# Shaping a minibinder for a cobalamin-binding protein

The target is a cobalamin-binding protein, possibly just one domain of it. The binding site is mostly helical, mixing aromatic and aliphatic side chains with several acidic ones.

Target sequence: MVVQSRSLLVKQVLTDLESRFPAVRGYDATKRERTAEDLVHILGFLATALYLDDAEVFTGFLEWTADVLDARGVPVGSLVTGLEILAEQLHDFPRALGFVREGAAGLRGRSGTVVHGTAV

Starting binder, 65 residues: MTEEELEKEFERLYEEIIEDFNENNDGIVFLSERSKKYLRKIFKKHPDPDLLKKLIIAYLKFKLR

The predicted pose of the binder on its target:
């Protein structure tokens, strides 16, 4: 029995996100803490969804998260990238990986905050 | 519980939790209809008031940040 700390996974994802995105690497302490808190919430919903065996618990929260990011002018693509990074950490956990991929796919299907492609 | 009873219980719990949260915070925060629809669907599948409360509070706190 190992109850792996969500804090460890959060630290791993945040470190990887920082390595890939200079903007994240330049975050001050407040922004880093907010990012970590967001990851904790996302992982909490993932864990709840896995416990209930109901991906919608997770994907519903992701849609809400995307709505909040849109309202703040933050590209939803940053959330999708974060989920892709998380998926890389979950290759040995197929149920969790499946839920994360489902969430990312749902977000990719949204019309973004930028009108593009559809007018061309 | 019947689906009708679940709907009534969801609405009751939702309003109670939102009102309590707003009384304890400096605001008039509420969730979008899309979010409420997701939470209603979840409650119908998992009719656990404590789970619903935790989900709603997490949604609201995320919006406040």
């Amino acid at each position: 029995m190992v109850v792996q700390s969500r804090s460890l996974l959060v630290k791993q994802v945040l470190t990887d996100l920082e390595s890939r995105f200079p903007a994240v690497r330049g975050y001050d302490a407040t922004k880093r803490e907010r990012t970590a808190e967001d990851l904790v919430h996302i992982l909490g919903f993932l864990a709840t969804a896995l416990y209930l065996d109901d991906a919608e618990v997770f994907t519903g929260f992701l849609e809400w998260t995307a709505d909040v990011l849109d309202a703040r002018g933050v590209p939803v693509g940053s959330l999708v990238t974060g989920l892709e990074i998380l998926a890389e950490q979950l290759h040995d956990f197929p149920r969790a990986l499946g839920f994360v991929r489902e969430g990312a796919a749902g977000l990719r299907g949204r019309s973004g905050t930028v009108v593009h492609g559809t007018a061309v | 519980m019947t689906e009708e009873e679940l709907e009534k219980e969801f609405e009751r719990l939702y309003e109670e939790i939102i009102e309590d949260f707003n009384e304890n915070n400096d605001g008039i925060v509420f969730l979008s209809e899309r979010s409420k629809k997701y939470l209603r669907k979840i409650f119908k599948k998992h009719p656990d008031p404590d789970l619903l409360k935790k989900l709603i509070i997490a949604y609201l706190k995320f919006k406040l940040r």

All structures and binding effects here are computed, with none measured. Each step alters the reference, meaning the best design so far, and is compared with it. Replacements are always in the binder, and target residues are marked as such.

## Leucine in place of Lys63, asparagine in place of Arg65

Does this pair reduce the binder's affinity for the target? Yes, it is predicted to.

In helix 3, Leu63 still packs on target Trp64 but loses a backbone hydrogen bond to target Arg72. At the binder's tail, Arg65 forms salt bridges with target Glu37 and Asp38, whereas neutral Asn65 only hydrogen-bonds to Asp38. Either loss could matter.

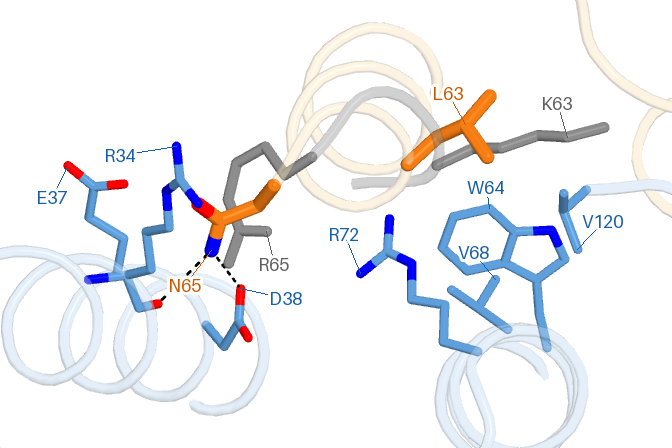
Leu63 and Asn65 near target Glu37, Asp38 and Trp64, with old side chains gray, new ones orange and target residues blue. These views use one predicted model apiece and draw its polar contacts as dashes; the text goes by what most predictions agree on, which may be fewer bonds.

## Alanine in place of Leu55

Is this replacement an upgrade? No, a predicted downgrade.

Leu55, in helix 3, rests against target Phe45. With alanine, no reliable bound arrangement emerges. A lone methyl group is probably too small to cover the aromatic ring.

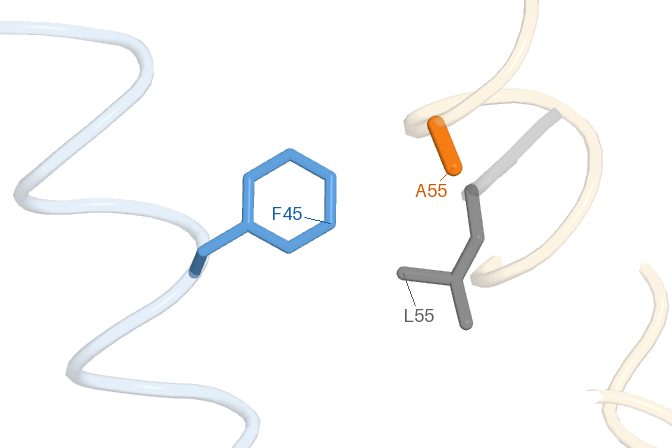
Alanine in place of Leu55, with target Phe45.

## Glutamine in place of Lys36, arginine in place of Lys41

Suppose someone swaps in both. Would that be an upgrade for binding? No, more of a wash in the prediction.

Both lie in helix 2. Position 36 has no lasting target contact with either residue. Arg41 loses lysine's packing on target Glu56 but preserves the salt bridge, as its positive charge allows.

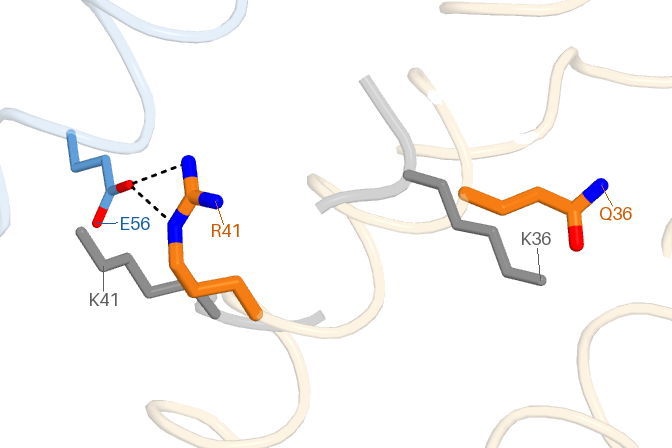
Gln36 and Arg41, with target Glu56.

## Phenylalanine in place of Tyr38, asparagine in place of Arg65

This variant and the reference bind about equally: true or false? True, as computed.

Phe38, in helix 2, keeps tyrosine's packing on target Glu56 and Gly60, though not on Glu63. Asn65 turns the salt bridges with target Glu37 and Asp38 into hydrogen bonds. The replacements may both be neutral, or may offset each other.

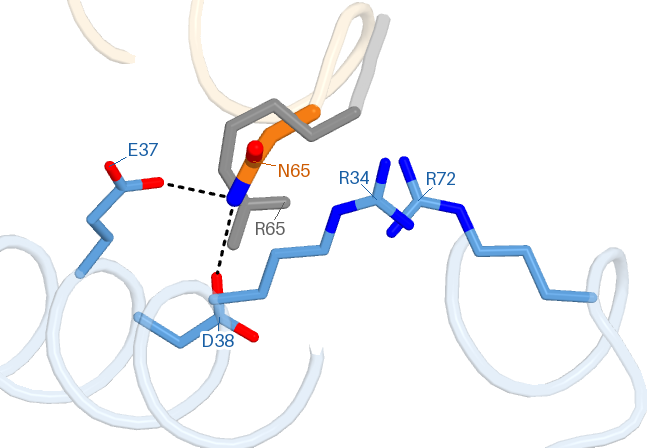
Asparagine in place of Arg65, with target Arg34, Glu37, Asp38 and Arg72.

## Arginine in place of Lys41

Does this replacement alone reduce affinity? No, it leaves predicted affinity about as is.

Like lysine, arginine packs on target Glu56 and forms a salt bridge with it. Either long, positive side chain appears to serve.

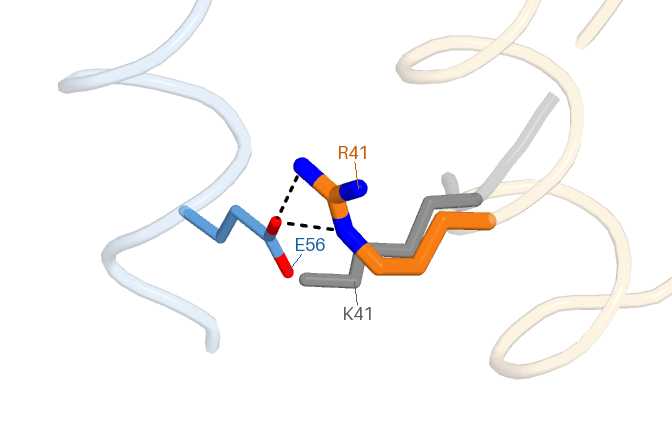
Arginine in place of Lys41, with target Glu56.

## Asparagine in place of Arg65

Is this an upgrade by itself? No, the modelled binding is weaker.

Asparagine hydrogen-bonds to target Glu37 and Asp38 but gives up both salt bridges and the contacts with target Arg34 and Arg72. This acidic patch seems to prefer a positive partner. The result also suggests that Phe38 compensates when the two are combined.

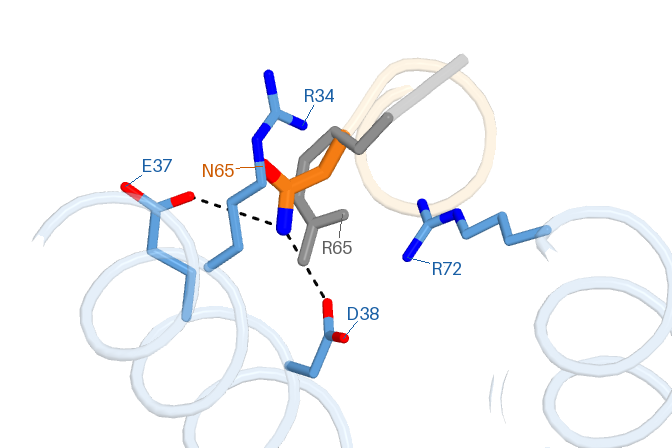
The lone Asn65 replacement, with target Arg34, Glu37, Asp38 and Arg72.

## Glutamine in place of His46, leucine in place of Phe62

Suppose both go in. Would binding improve? No, it is expected to stay about level.

In the loop after helix 2, Gln46 keeps histidine's packing on target Leu52 but loses the hydrogen bond to target Asp54. In helix 3, Leu62 still touches target Phe61 and Thr65, trading Asp38 and Val68 for Trp64. An aromatic ring looks dispensable at position 62.

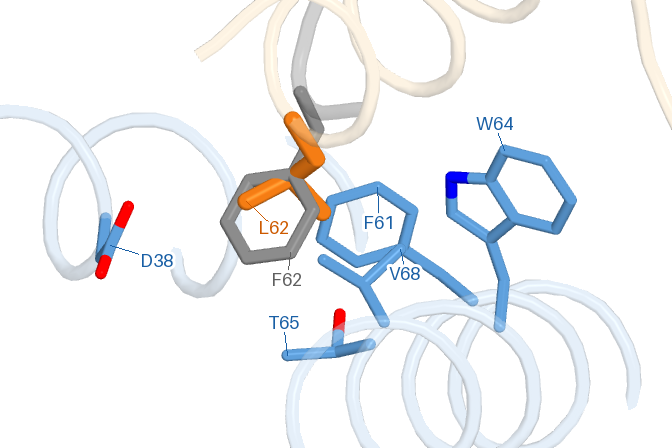
Leucine in place of Phe62, with target Asp38, Phe61, Trp64, Thr65 and Val68.

## Isoleucine in place of Leu55, valine in place of Phe62

This variant binds about as well as the reference: true or false? False; it is predicted to bind better, and becomes the reference.

Ile55 preserves the packing on target Phe45. Val62 keeps target Phe61 and Val68, leaves Asp38 and Thr65, and picks up His41. A compact hydrophobic group may fit more comfortably there, though the gain belongs to the pair.

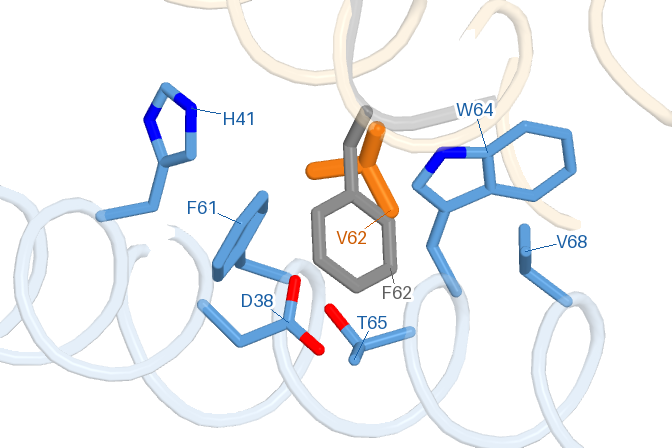
Valine in place of Phe62, with target Asp38, His41, Phe61 and Val68.

## Glycine in place of Ala58, glutamate in place of Lys61

Do these helix 3 replacements reduce affinity? No, they raise computed affinity, and both are carried forward.

Ala58 packs on target Phe45, whereas glycine only grazes that area. Lys61 has no regular partner, but Glu61 hydrogen-bonds to target His41. Binder Leu51 also gains packing on target Leu52, and Val62 on target Thr65. The new bond or the room left by glycine could each contribute.

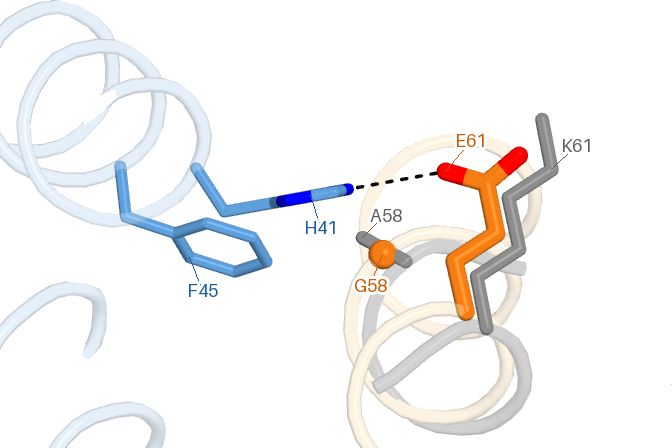
Gly58 and Glu61, with target His41 and Phe45.

## Phenylalanine in place of Leu51, valine in place of Ile55

Is this pair an upgrade? No, a downgrade in the model.

In helix 3, Phe51 adds target Thr48 to its contact with Leu52, and Val55 still touches target Phe45. Further away, binder Arg65 loses its salt bridge to target Asp38. Valine may cover the ring less well, or phenylalanine may crowd its neighbors; the contacts do not settle which.

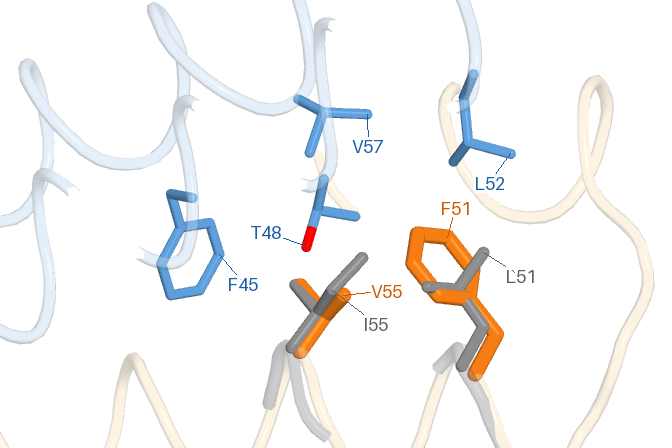
Phe51 and Val55, with target Phe45, Thr48 and Leu52.

## Tyrosine in place of His46, tyrosine in place of Lys54

Suppose someone adds both rings. Would that help binding? No, it is predicted to hurt.

Tyr46 keeps histidine's contacts with target Leu52 and Asp54. In helix 3, Lys54 merely brushes target Thr48, while Tyr54 packs on target Phe45. However, binder Ile42 loses target Val57, and Lys45 loses its salt bridge to target Glu56. The added bulk may unseat helix 2.

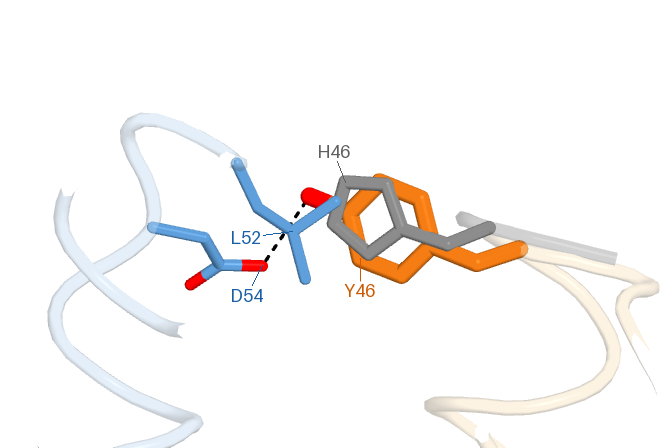
Tyrosine in place of His46, with target Leu52 and Asp54.

## Alanine in place of Ile42, glutamate in place of Arg65

This variant matches the reference for binding: true or false? False; its predicted binding is far worse.

No dependable complex emerges, so the explanation rests on the old contacts. Alanine shortens the helix 2 side chain that packs on target Val57. Glutamate would bring negative charge to target Glu37 and Asp38, probably turning attraction into repulsion.

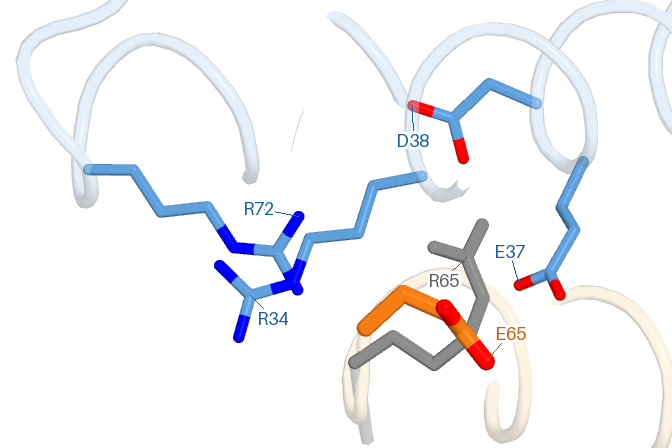
Glutamate in place of Arg65, laid onto the reference's pose, with target Glu37 and Asp38.

## Histidine in place of Lys45, asparagine in place of Val62

Does this pair reduce affinity? Yes, sharply, according to the prediction.

The binder's placement becomes uncertain. Lys45, in helix 2, bridges target Asp54 and Glu56, a job that shorter, mostly neutral histidine is unlikely to do. Asparagine brings a polar amide to where valine packs on target Phe61 and Val68. Either could be costly.

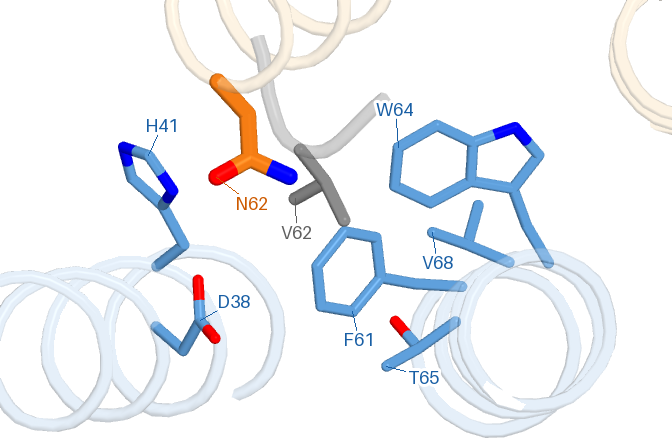
Asparagine in place of Val62, with target His41, Phe61, Thr65 and Val68.

## Alanine in place of Lys45, isoleucine in place of Arg65

Is this combination an upgrade? No, a large computed downgrade.

Here too, the model finds no trustworthy way to dock the binder. Neither new side chain can form salt bridges, so the charge pairing with target Asp54 and Glu56, and with target Glu37 and Asp38, is presumably lost together.

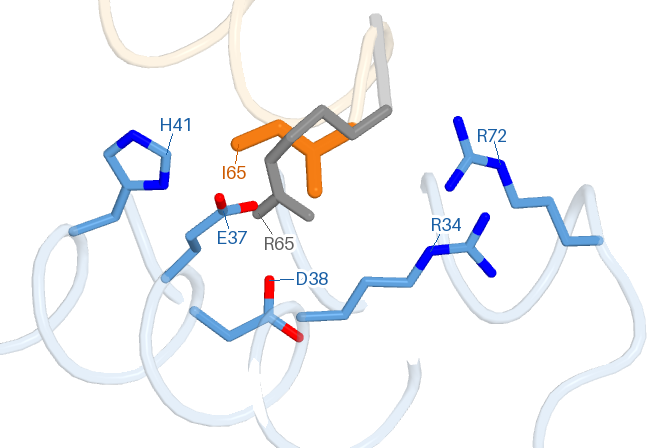
Isoleucine in place of Arg65, with target Arg34, Glu37, Asp38 and Arg72.

## Tyrosine in place of Val62, tyrosine in place of Lys63

Suppose these neighbors are both swapped. Would that be an upgrade? No, modelled binding falls steeply.

Tyr62 keeps valine's packing partners and adds target Asp38, but loses the backbone hydrogen bond to target Arg72. Tyr63 retains lysine's contacts, including target Trp64 and Val68. Binder Glu61 loses its bond to target His41. Crowding is plausible, though the contacts hardly explain so large a drop.

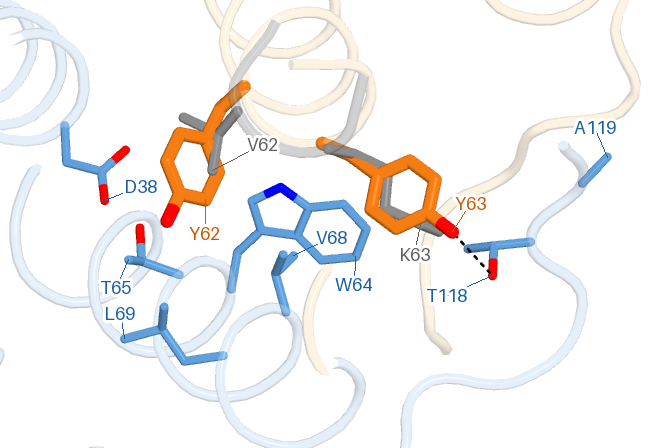
Tyr62 and Tyr63, with target Asp38, Trp64, Thr65 and Val68.

## Methionine in place of Leu31, alanine in place of Ser32

This variant and the reference bind similarly: true or false? False; the variant is expected to bind worse.

In the loop before helix 2, position 31 still packs on target Trp64, and position 32 still only skims target Trp64 and Asp67. The losses lie in helix 3, including hydrogen bonds from Glu61 to target His41 and from the Lys63 backbone to target Arg72. The local contacts offer no explanation.

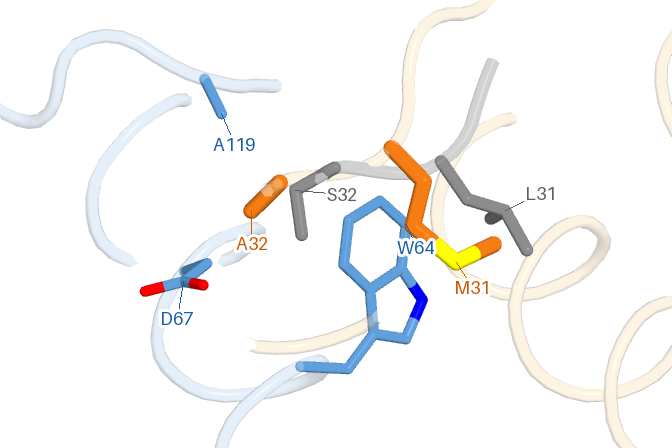
Met31 and Ala32, with target Trp64, Asp67 and Ala119.

## Glutamine in place of Val62, phenylalanine in place of Lys63

Do these replacements reduce affinity? Yes, the prediction is lower.

Phe63 keeps lysine's contacts. Gln62 hydrogen-bonds to target Thr65 and packs on Phe61 and Trp64, but loses target His41, Val68 and Arg72. Binder Glu61 again loses its bond to target His41. The new polar contact may be poor payment for valine's packing.

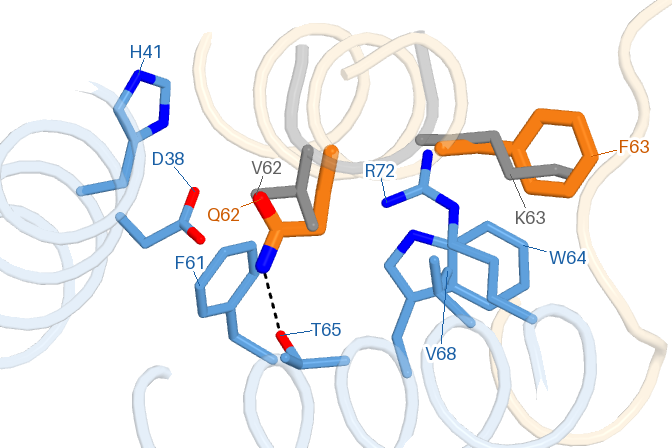
Gln62 and Phe63, with target His41, Phe61, Trp64, Thr65 and Val68.

## Phenylalanine in place of Tyr38

Is this replacement an upgrade on its own? Yes, a predicted upgrade, and it joins the reference.

Tyrosine here packs only on target Gly60, while phenylalanine also reaches target Glu56. Binder Lys45 and His46 gain packing on target Asp54, although Lys41 loses its packing on target Glu56. Dropping the hydroxyl may let the ring settle better over the exposed glycine, which fits its apparent compensation for Asn65 earlier.

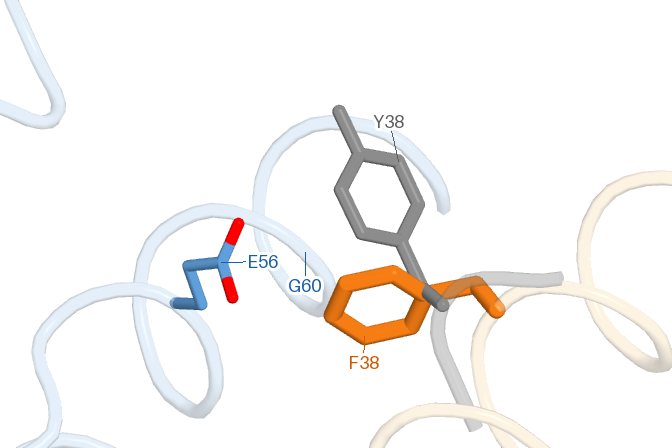
Phenylalanine in place of Tyr38, with target Glu56 and Gly60.

## Proline in place of Lys54, aspartate in place of Tyr59

Suppose helix 3 takes both. Would binding benefit? No, it is computed to be far worse.

The binder adopts a different pose, and neither new residue holds a contact. Lys54 only brushes the target, but Tyr59 packs on target Phe45, Phe61 and Trp64 and hydrogen-bonds to the target backbone at Gly60 and Phe61. Small, charged aspartate is ill suited to that aromatic cluster, and proline may also distort the helix.

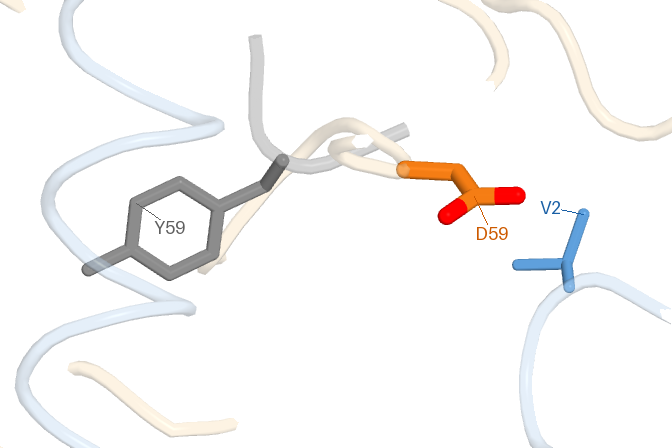
Aspartate in place of Tyr59, with the old binder laid onto the new pose and target Val2 shown.

## The resulting design

The best design carries Phe38, Ile55, Gly58, Glu61 and Val62. It is predicted to bind far better than the starting binder, through a confidently modelled interface.

Final sequence: MTEEELEKEFERLYEEIIEDFNENNDGIVFLSERSKKFLRKIFKKHPDPDLLKKIIIGYLEVKLR

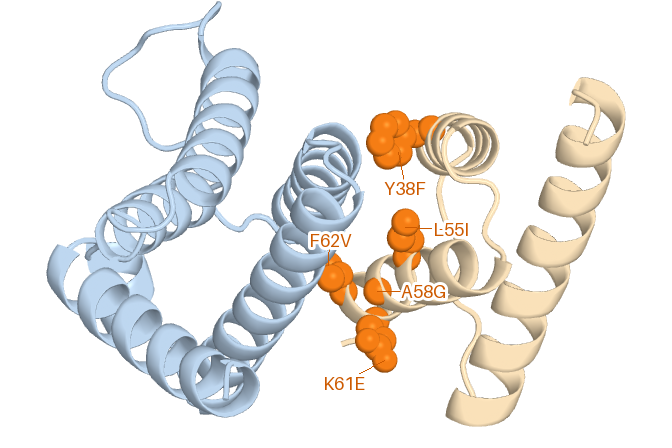
The final complex, with the target pale blue, the binder pale orange and side chains that differ from the start as orange spheres.

## What this target wants

The predictions favor a hydrophobic center built around target Phe45, Phe61 and Trp64. The binder supplies tyrosine at 59, leucine or isoleucine at 55, and a compact nonpolar residue at 62, with valine in the best design. Phe38 covers target Gly60, while Leu31, Ile42 and Leu51 meet target Trp64, Val57 and Leu52.

Around that center, they favor positive side chains facing the acidic patches: lysine or arginine at 41 for target Glu56, Lys45 for target Asp54 and Glu56, and Arg65 for target Glu37 and Asp38. His46 hydrogen-bonds to target Asp54, and Glu61, introduced together with Gly58, to target His41.

They disfavor alanine at 55 and giving up the positive charge at 65. With less certainty, since these changes come in pairs, they also disfavor removing the charge at 45, polar residues at 62, extra aromatic bulk along helix 3, and proline at 54 with aspartate at 59.